Designing a minibinder against the ribosomal processing cysteine protease Prp

The target was Prp from a Leptospiraceae bacterium.

Target sequence: MILIRVEANTAHRIVRMEAHGHALLADPGQDVVCAAVSTLVENLANSLEILLGKQPTTRRDTGLLTIQLEEADEQTDLLFASTLLGLRSIARQHPERVKIEQAYTE

Starting binder: SSEEEMTPEEILEAAQVYVAIVQIALQKGAKTLEELLEILREDDVLRSKVDGNPGARKMIEEAFNS

A model of the two together, with the target as the first chain:
Amino acid sequence: MILIRVEANTAHRIVRMEAHGHALLADPGQDVVCAAVSTLVENLANSLEILLGKQPTTRRDTGLLTIQLEEADEQTDLLFASTLLGLRSIARQHPERVKIEQAYTE
Amino acid sequence: SSEEEMTPEEILEAAQVYVAIVQIALQKGAKTLEELLEILREDDVLRSKVDGNPGARKMIEEAFNS
Repeated sequence: MILIRVEANTAHRIVRMEAHGHALLADPGQDVVCAAVSTLVENLANSLEILLGKQPTTRRDTGLLTIQLEEADEQTDLLFASTLLGLRSIARQHPERVKIEQAYTE
Repeated sequence: SSEEEMTPEEILEAAQVYVAIVQIALQKGAKTLEELLEILREDDVLRSKVDGNPGARKMIEEAFNS
């Protein structure tokens, strides 16, 4: 199962996305749902840097992909929202494979 | 029918198409989610790409229903 967790700051802007999955770096022929999730999340990291000029901190560990922002604005909100639209659609198609949770940082 | 339930491979292809069309819509100047979704539906080139991929279309349609 892949768990997507988003964390918002006190201004209700998303500043962190985590993707936890047993097979996020697995063989595409065996875990194409994980590959689809990785496609969306990696594009988010690239877009935050290349399109918006932000400096996201990205970590890629075994079964974990994280994106962290220090500063969020309306444009970063748009990128997270567009990414979450895609992730929610995958989760609806495969609820046994993908789940999305939201939390707040204090 | 086959379009209601996507295989894992169809989901991967849909995600790849979705990323590409969203990127183009952002480059066309979308500033809000509403503007982005409107561009994805109304631009002739992007609409053609969406119509050619039922999975990407489903991702976009679900956004309008949420």

All structures were computed, and every statement about binding is a prediction from a modeled interface, not a measurement.

Mutant 1. A15E changed a residue in the binder's first helix that lay against target A36 and L40. When it was tried, predicted binding dropped below that of the baseline, the best design so far and at this point the starting sequence. The mutant could not be placed reliably on the target. Glutamate probably brought too much bulk, and a charge, into a close nonpolar contact.

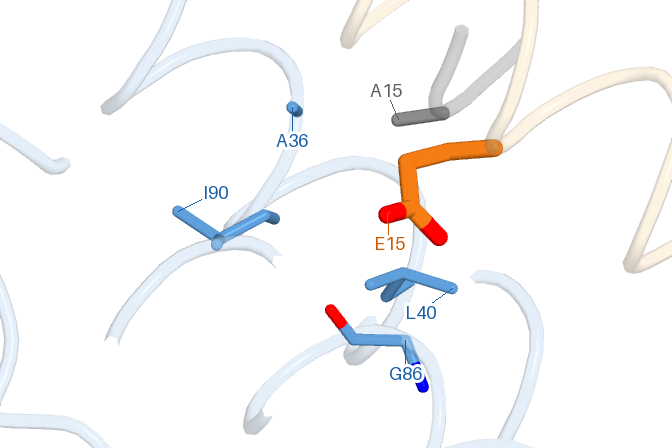
A15E beside target A36, L40, G86 and I90, with the old side chain gray, the new one orange and target residues blue. Each close-up shows one of several predicted models, with close polar atoms joined by dashes; the description keeps to bonds found in a majority of the models.

Mutant 2. L36F enlarged a leucine in the binder's second helix that only grazed target L78 and S82. Following this mutation, the complex showed impaired binding in the model, and its arrangement became uncertain. Such light contacts did not explain the loss, although the ring may have disturbed the binder's own core.

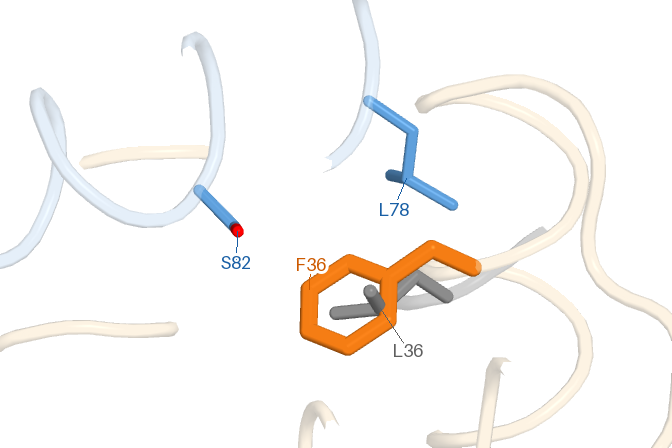
L36F with target L78 and S82.

Mutant 3. Y18L replaced a first-helix tyrosine that touched target L40, S82 and G86 and hydrogen-bonded to the backbone of S82. Relative to the baseline, it made a poorer predicted binder, with no dependable binding mode. Leucine lacks both the broad ring and the hydroxyl, and either loss could have mattered.

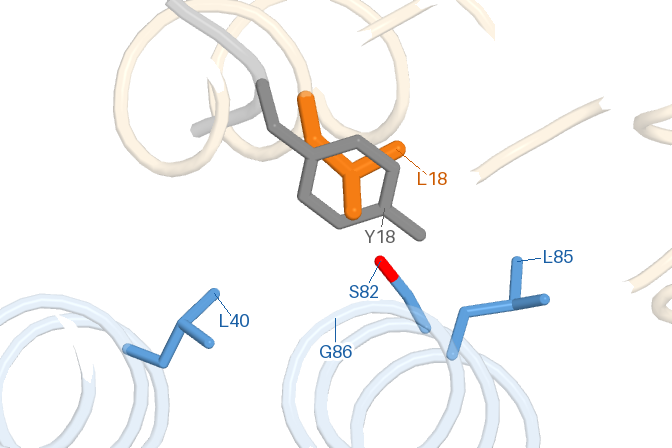
Y18L with target L40, S82, L85 and G86.

Mutant 4. K31R altered a binder loop residue that brushed target Q75 and L78, while A63M altered a fourth-helix residue resting on target L85. Together they gave a worse predicted binder whose position was unresolved. Methionine may have crowded L85, or arginine may have suited the loop poorly; the two effects could not be separated.

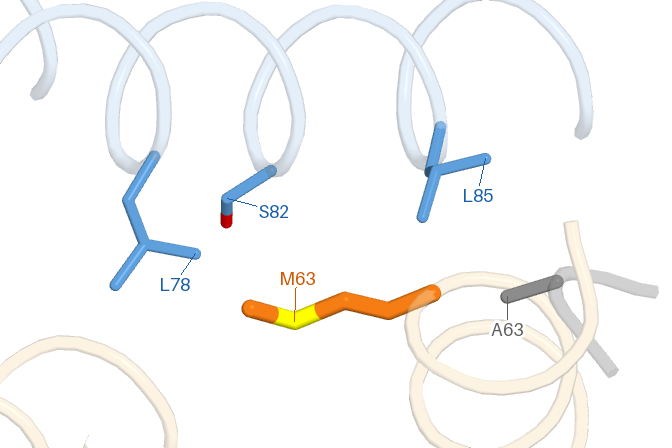
A63M with target L78, S82 and L85.

Mutant 5. L36A shortened the binder leucine at the fringe of target L78 and S82. Predicted binding went down, and no trustworthy complex emerged. Since both a larger and a smaller side chain had fared worse, leucine perhaps had the right size to support the binder's fold.

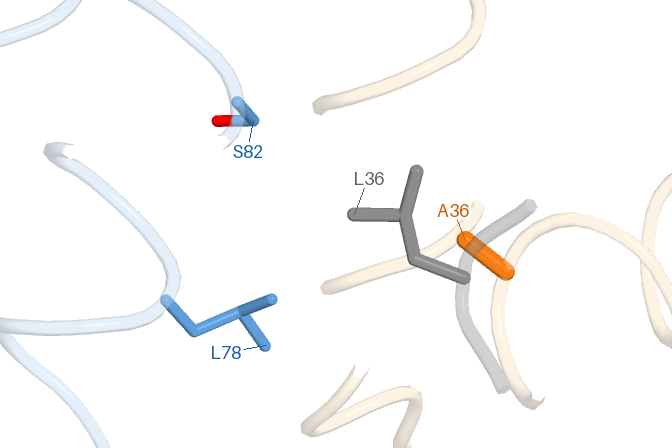
L36A laid onto the earlier design's pose, with target L78 and S82.

Mutant 6. Q16Y replaced a first-helix glutamine that made only glancing contact with target T39. With it engineered in, the target was expected to find the binder a looser partner. The model settled on no clear placement, and the marginal original contact offered little explanation.

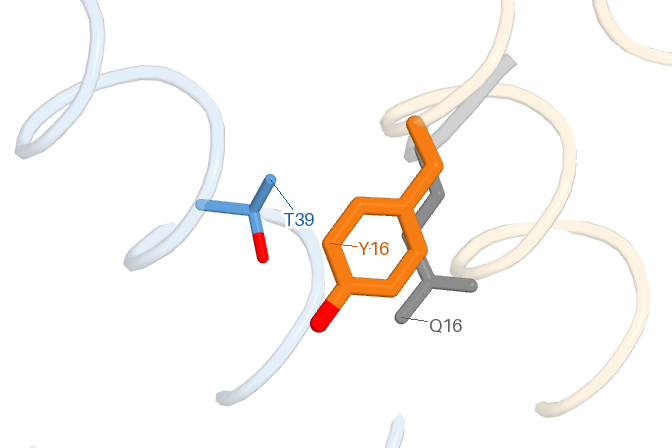
Q16Y with target T39.

Mutant 7. V19A trimmed a first-helix valine that lay against target L40 and N43. When it was tried, binding rose sharply in the model, and this mutant became the baseline. The alanine touched only N43, but binder Q23 and Q27 now reached target L51, and binder A30 formed a backbone hydrogen bond with target Q75. Lost were the contacts of binder Y18 with target L40 and binder K58 with target Q93, along with the hydrogen bond from Q23 to target S47. Removing a branched side chain probably let the helix settle into a better position.

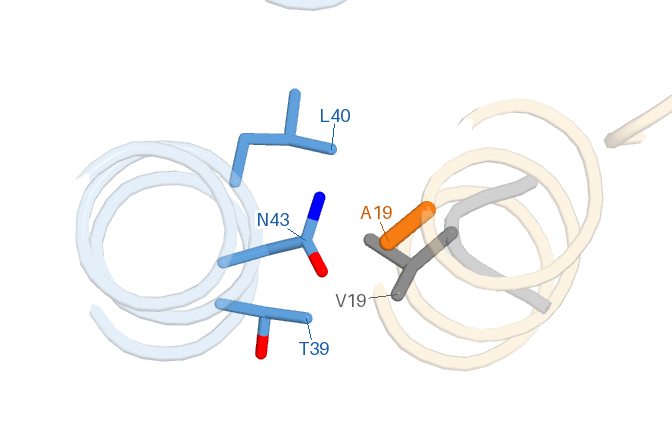
V19A with target T39, L40 and N43.

Mutant 8. L12W and L26N changed two leucines of the binder's first helix, the former touching target V32, A35 and A36, the latter target L78 and L79. Following these mutations, predicted binding was severely impaired, and the binder had no reliable position. Tryptophan could have overfilled one nonpolar patch and asparagine left the other poorly covered, but neither was tested alone.

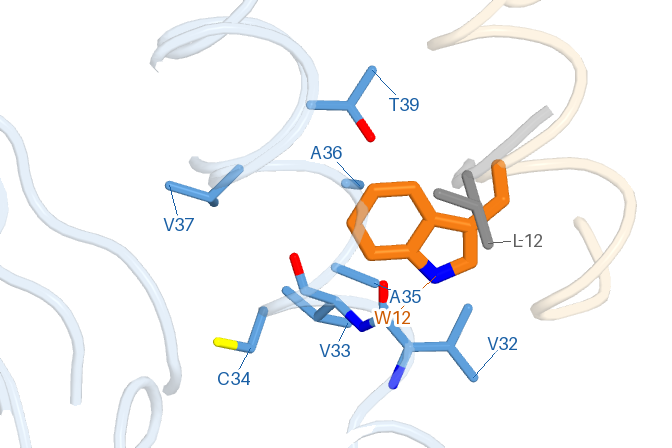
L12W laid onto the earlier design's pose, with target V32, V33, C34, A35, A36, V37 and T39.

Mutant 9. Q16N shortened the binder glutamine near target T39, and Q27M replaced the first-helix glutamine that had come to rest on target L51. Relative to the baseline, the pair made a far poorer predicted binder, without a credible complex. Asparagine favors helices less than glutamine does, but the contacts did not explain the result or single out either mutation.

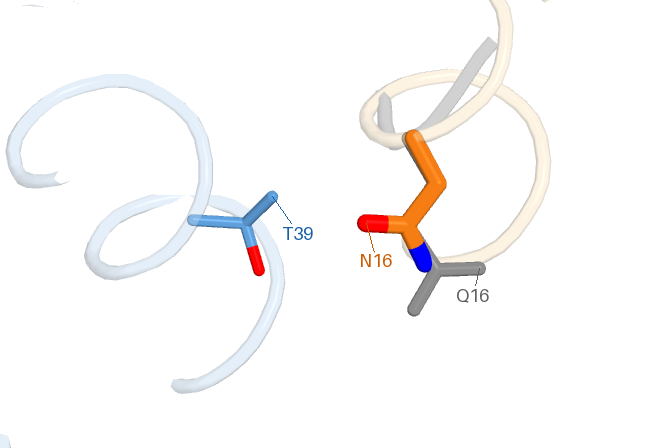
Q16N with target T39.

Mutant 10. L33I changed a second-helix residue touching target L78 and L85, and M59F a fourth-helix residue touching target S89 and I90. The result was a better predicted binder, and both mutations were carried forward. Binder I33 met L78 and S82, while F59 kept methionine's partners and added target G86 and a backbone hydrogen bond to S89. Binder L26 gained a backbone hydrogen bond to target Q75, and binder F64 reached L85. Binder K31 lost contact with Q75, and binder E62 lost its contact and salt bridge with target R92. The ring may have covered the surface around glycine more fully, although the gain belonged to the pair.

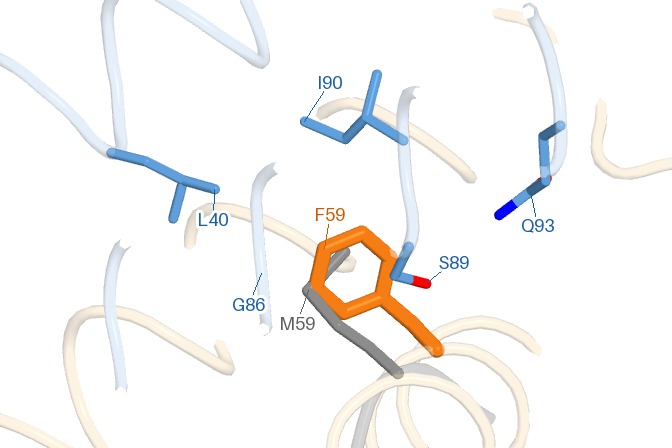
M59F with target L40, G86, S89, I90 and Q93.

Mutant 11. I11V removed a methyl group from a first-helix residue that, in the baseline, touched target H94. Predicted binding went up, and this mutant became the baseline. Valine lay against target I90 and Q93 instead. Binder K31 regained target Q75, and binder E62 recovered its salt bridge with target R92, while contacts lapsed between binder Q23, I33 and F59 and target N43, L78 and G86, respectively. The smaller nonpolar side chain probably allowed a snugger seating.

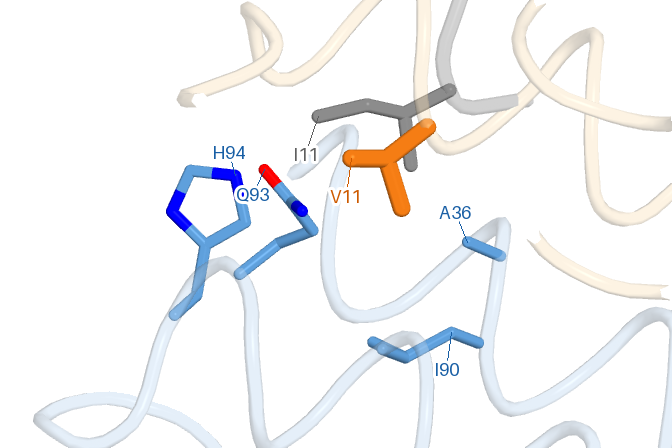
I11V with target A36, I90, Q93 and H94.

Mutant 12. V11Q put an amide in place of the binder valine lying against target I90 and Q93. With this mutation, the target was expected to find the binder a much looser partner. Glutamine hydrogen-bonded to Q93 but gave up the packing. Binder I33 gained contacts with target L78, S82 and L85, whereas binder A30 and K31 lost hold of target Q75, and binder E62 no longer lay against target R92. The new hydrogen bond apparently could not replace a compact nonpolar fit.

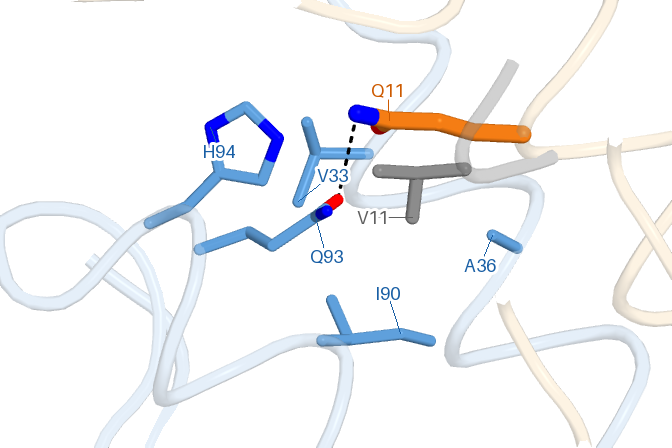
V11Q with target V33, A36, I90, Q93 and H94.

Mutant 13. K31L replaced the binder's loop lysine, which by now touched target E74 and Q75 and formed a salt bridge with E74. When it was tried, modeled binding dropped steeply, and the binder's placement became doubtful. Leucine could not pair with the glutamate, a likely cause. Charge alone might not suffice, however, since arginine had also fared worse, albeit alongside A63M on an earlier baseline.

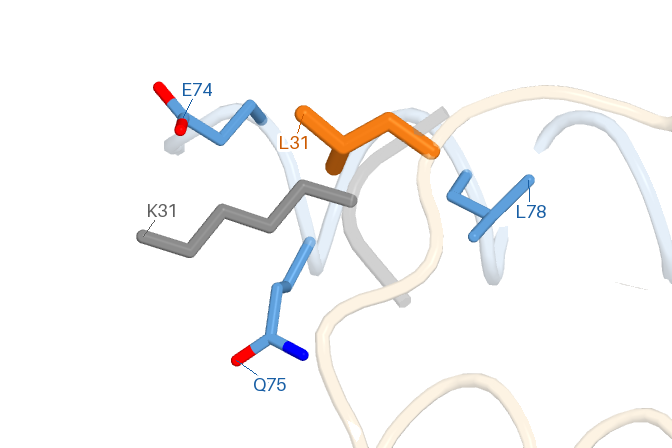
K31L laid onto the earlier design's pose, with target E74, Q75 and L78.

Mutant 14. M6L changed a loop residue near the binder's amino terminus that touched target Q93 and made a backbone hydrogen bond with it. Following the mutation, predicted binding was essentially unchanged, and the baseline kept methionine. Leucine preserved both interactions, probably because it is similarly nonpolar and the hydrogen bond did not require a particular side chain.

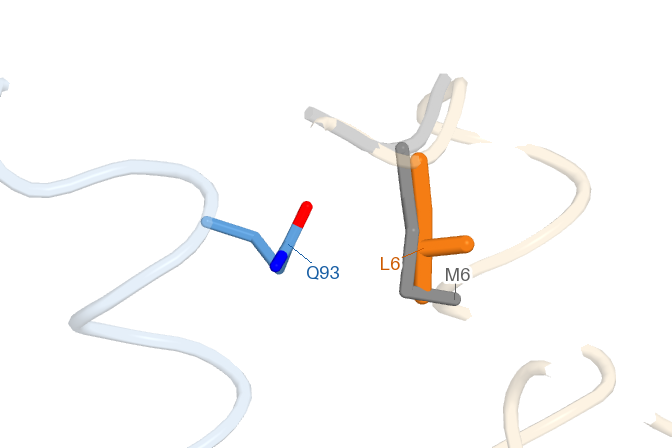
M6L with target Q93.

Mutant 15. L26E replaced the binder leucine that covered target L78 and L79 and made a backbone hydrogen bond with target Q75. Relative to the baseline, it made a much poorer predicted binder. The binder adopted a different pose, with glutamate against target I50. Burying a carboxylate between leucines was probably too costly, in keeping with the loss seen in the double mutant containing polar L26N.

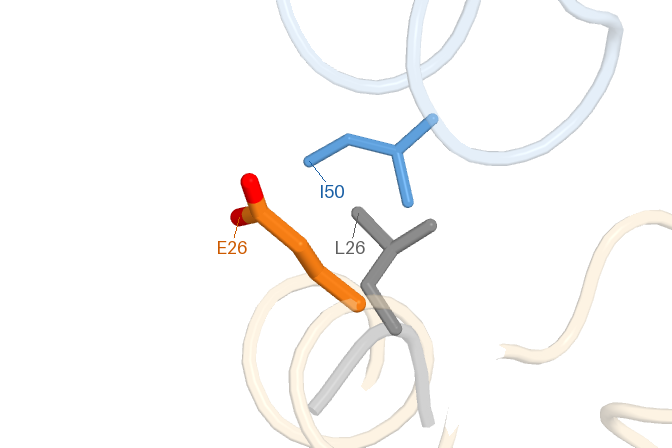
L26E with target I50, with the old binder laid onto the new pose.

Mutant 16. A15M lengthened the binder alanine facing target A36 and L40. It gave a far worse predicted binder, for which no convincing complex was found. Because nonpolar methionine and charged glutamate had both lost ground, lack of room was the likeliest shared cause.

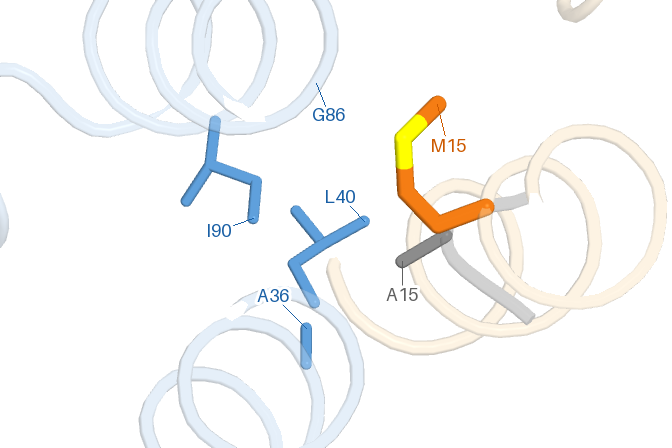
A15M with target A36, L40, G86 and I90.

Mutant 17. F59R exchanged the binder phenylalanine resting on target S89 and I90 for arginine. Predicted binding went down markedly, and the model could not position the binder with confidence. The site had accommodated methionine and phenylalanine, both nonpolar; a positive charge beside I90, and not far from target R92, was probably unfavorable.

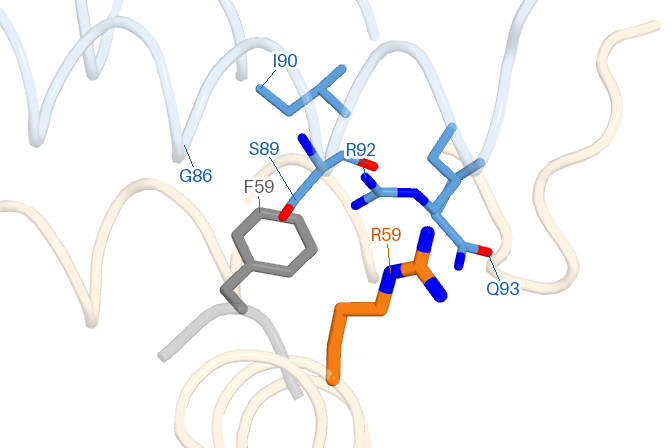
F59R laid onto the earlier design's pose, with target G86, S89, I90, R92 and Q93.

The best design overall was mutant 11, which carried I11V, V19A, L33I and M59F. It was predicted to bind far better than the starting design, and its interface was modeled with confidence.

Final binder: SSEEEMTPEEVLEAAQVYAAIVQIALQKGAKTIEELLEILREDDVLRSKVDGNPGARKFIEEAFNS

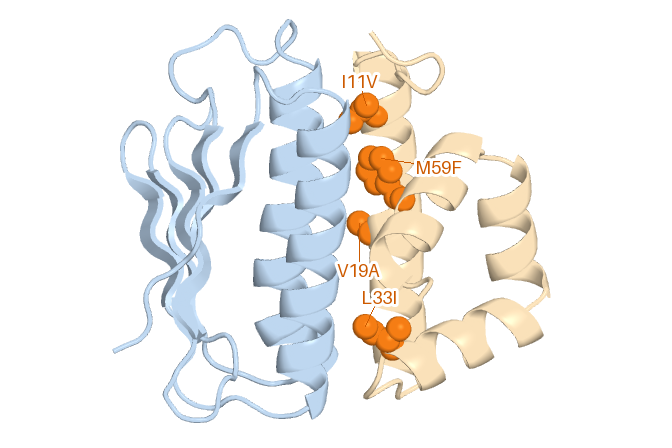
The whole final complex, with the target pale blue, the binder pale orange and side chains that differ from the start as orange spheres.

The predictions favored a first helix that presented compact side chains to the target's helices: valine at binder position 11 against target I90 and Q93, alanine at 15 against A36 and L40, and alanine at 19 against N43. Larger residues completed the interface, with binder L12 on target V32, A35 and A36, binder Y18 on S82 and G86, and binder L26 on L78 and L79. In the fourth helix, binder F59 covered target S89 and I90, while A63 and F64 met target L85.

The favored polar interactions were the hydrogen bond from binder Y18 to the target's S82 backbone, backbone hydrogen bonds to target Q75 and Q93, and salt bridges from binder K31 to target E74 and from binder E62 to target R92. Binder position 6 accepted methionine or leucine. The predictions argued against added bulk at binder positions 15 and 19, against polar or charged side chains at 11, 26 and 59, and against leucine in place of Y18 or K31. They also favored keeping binder L36 and Q16, even though both made little contact with the target.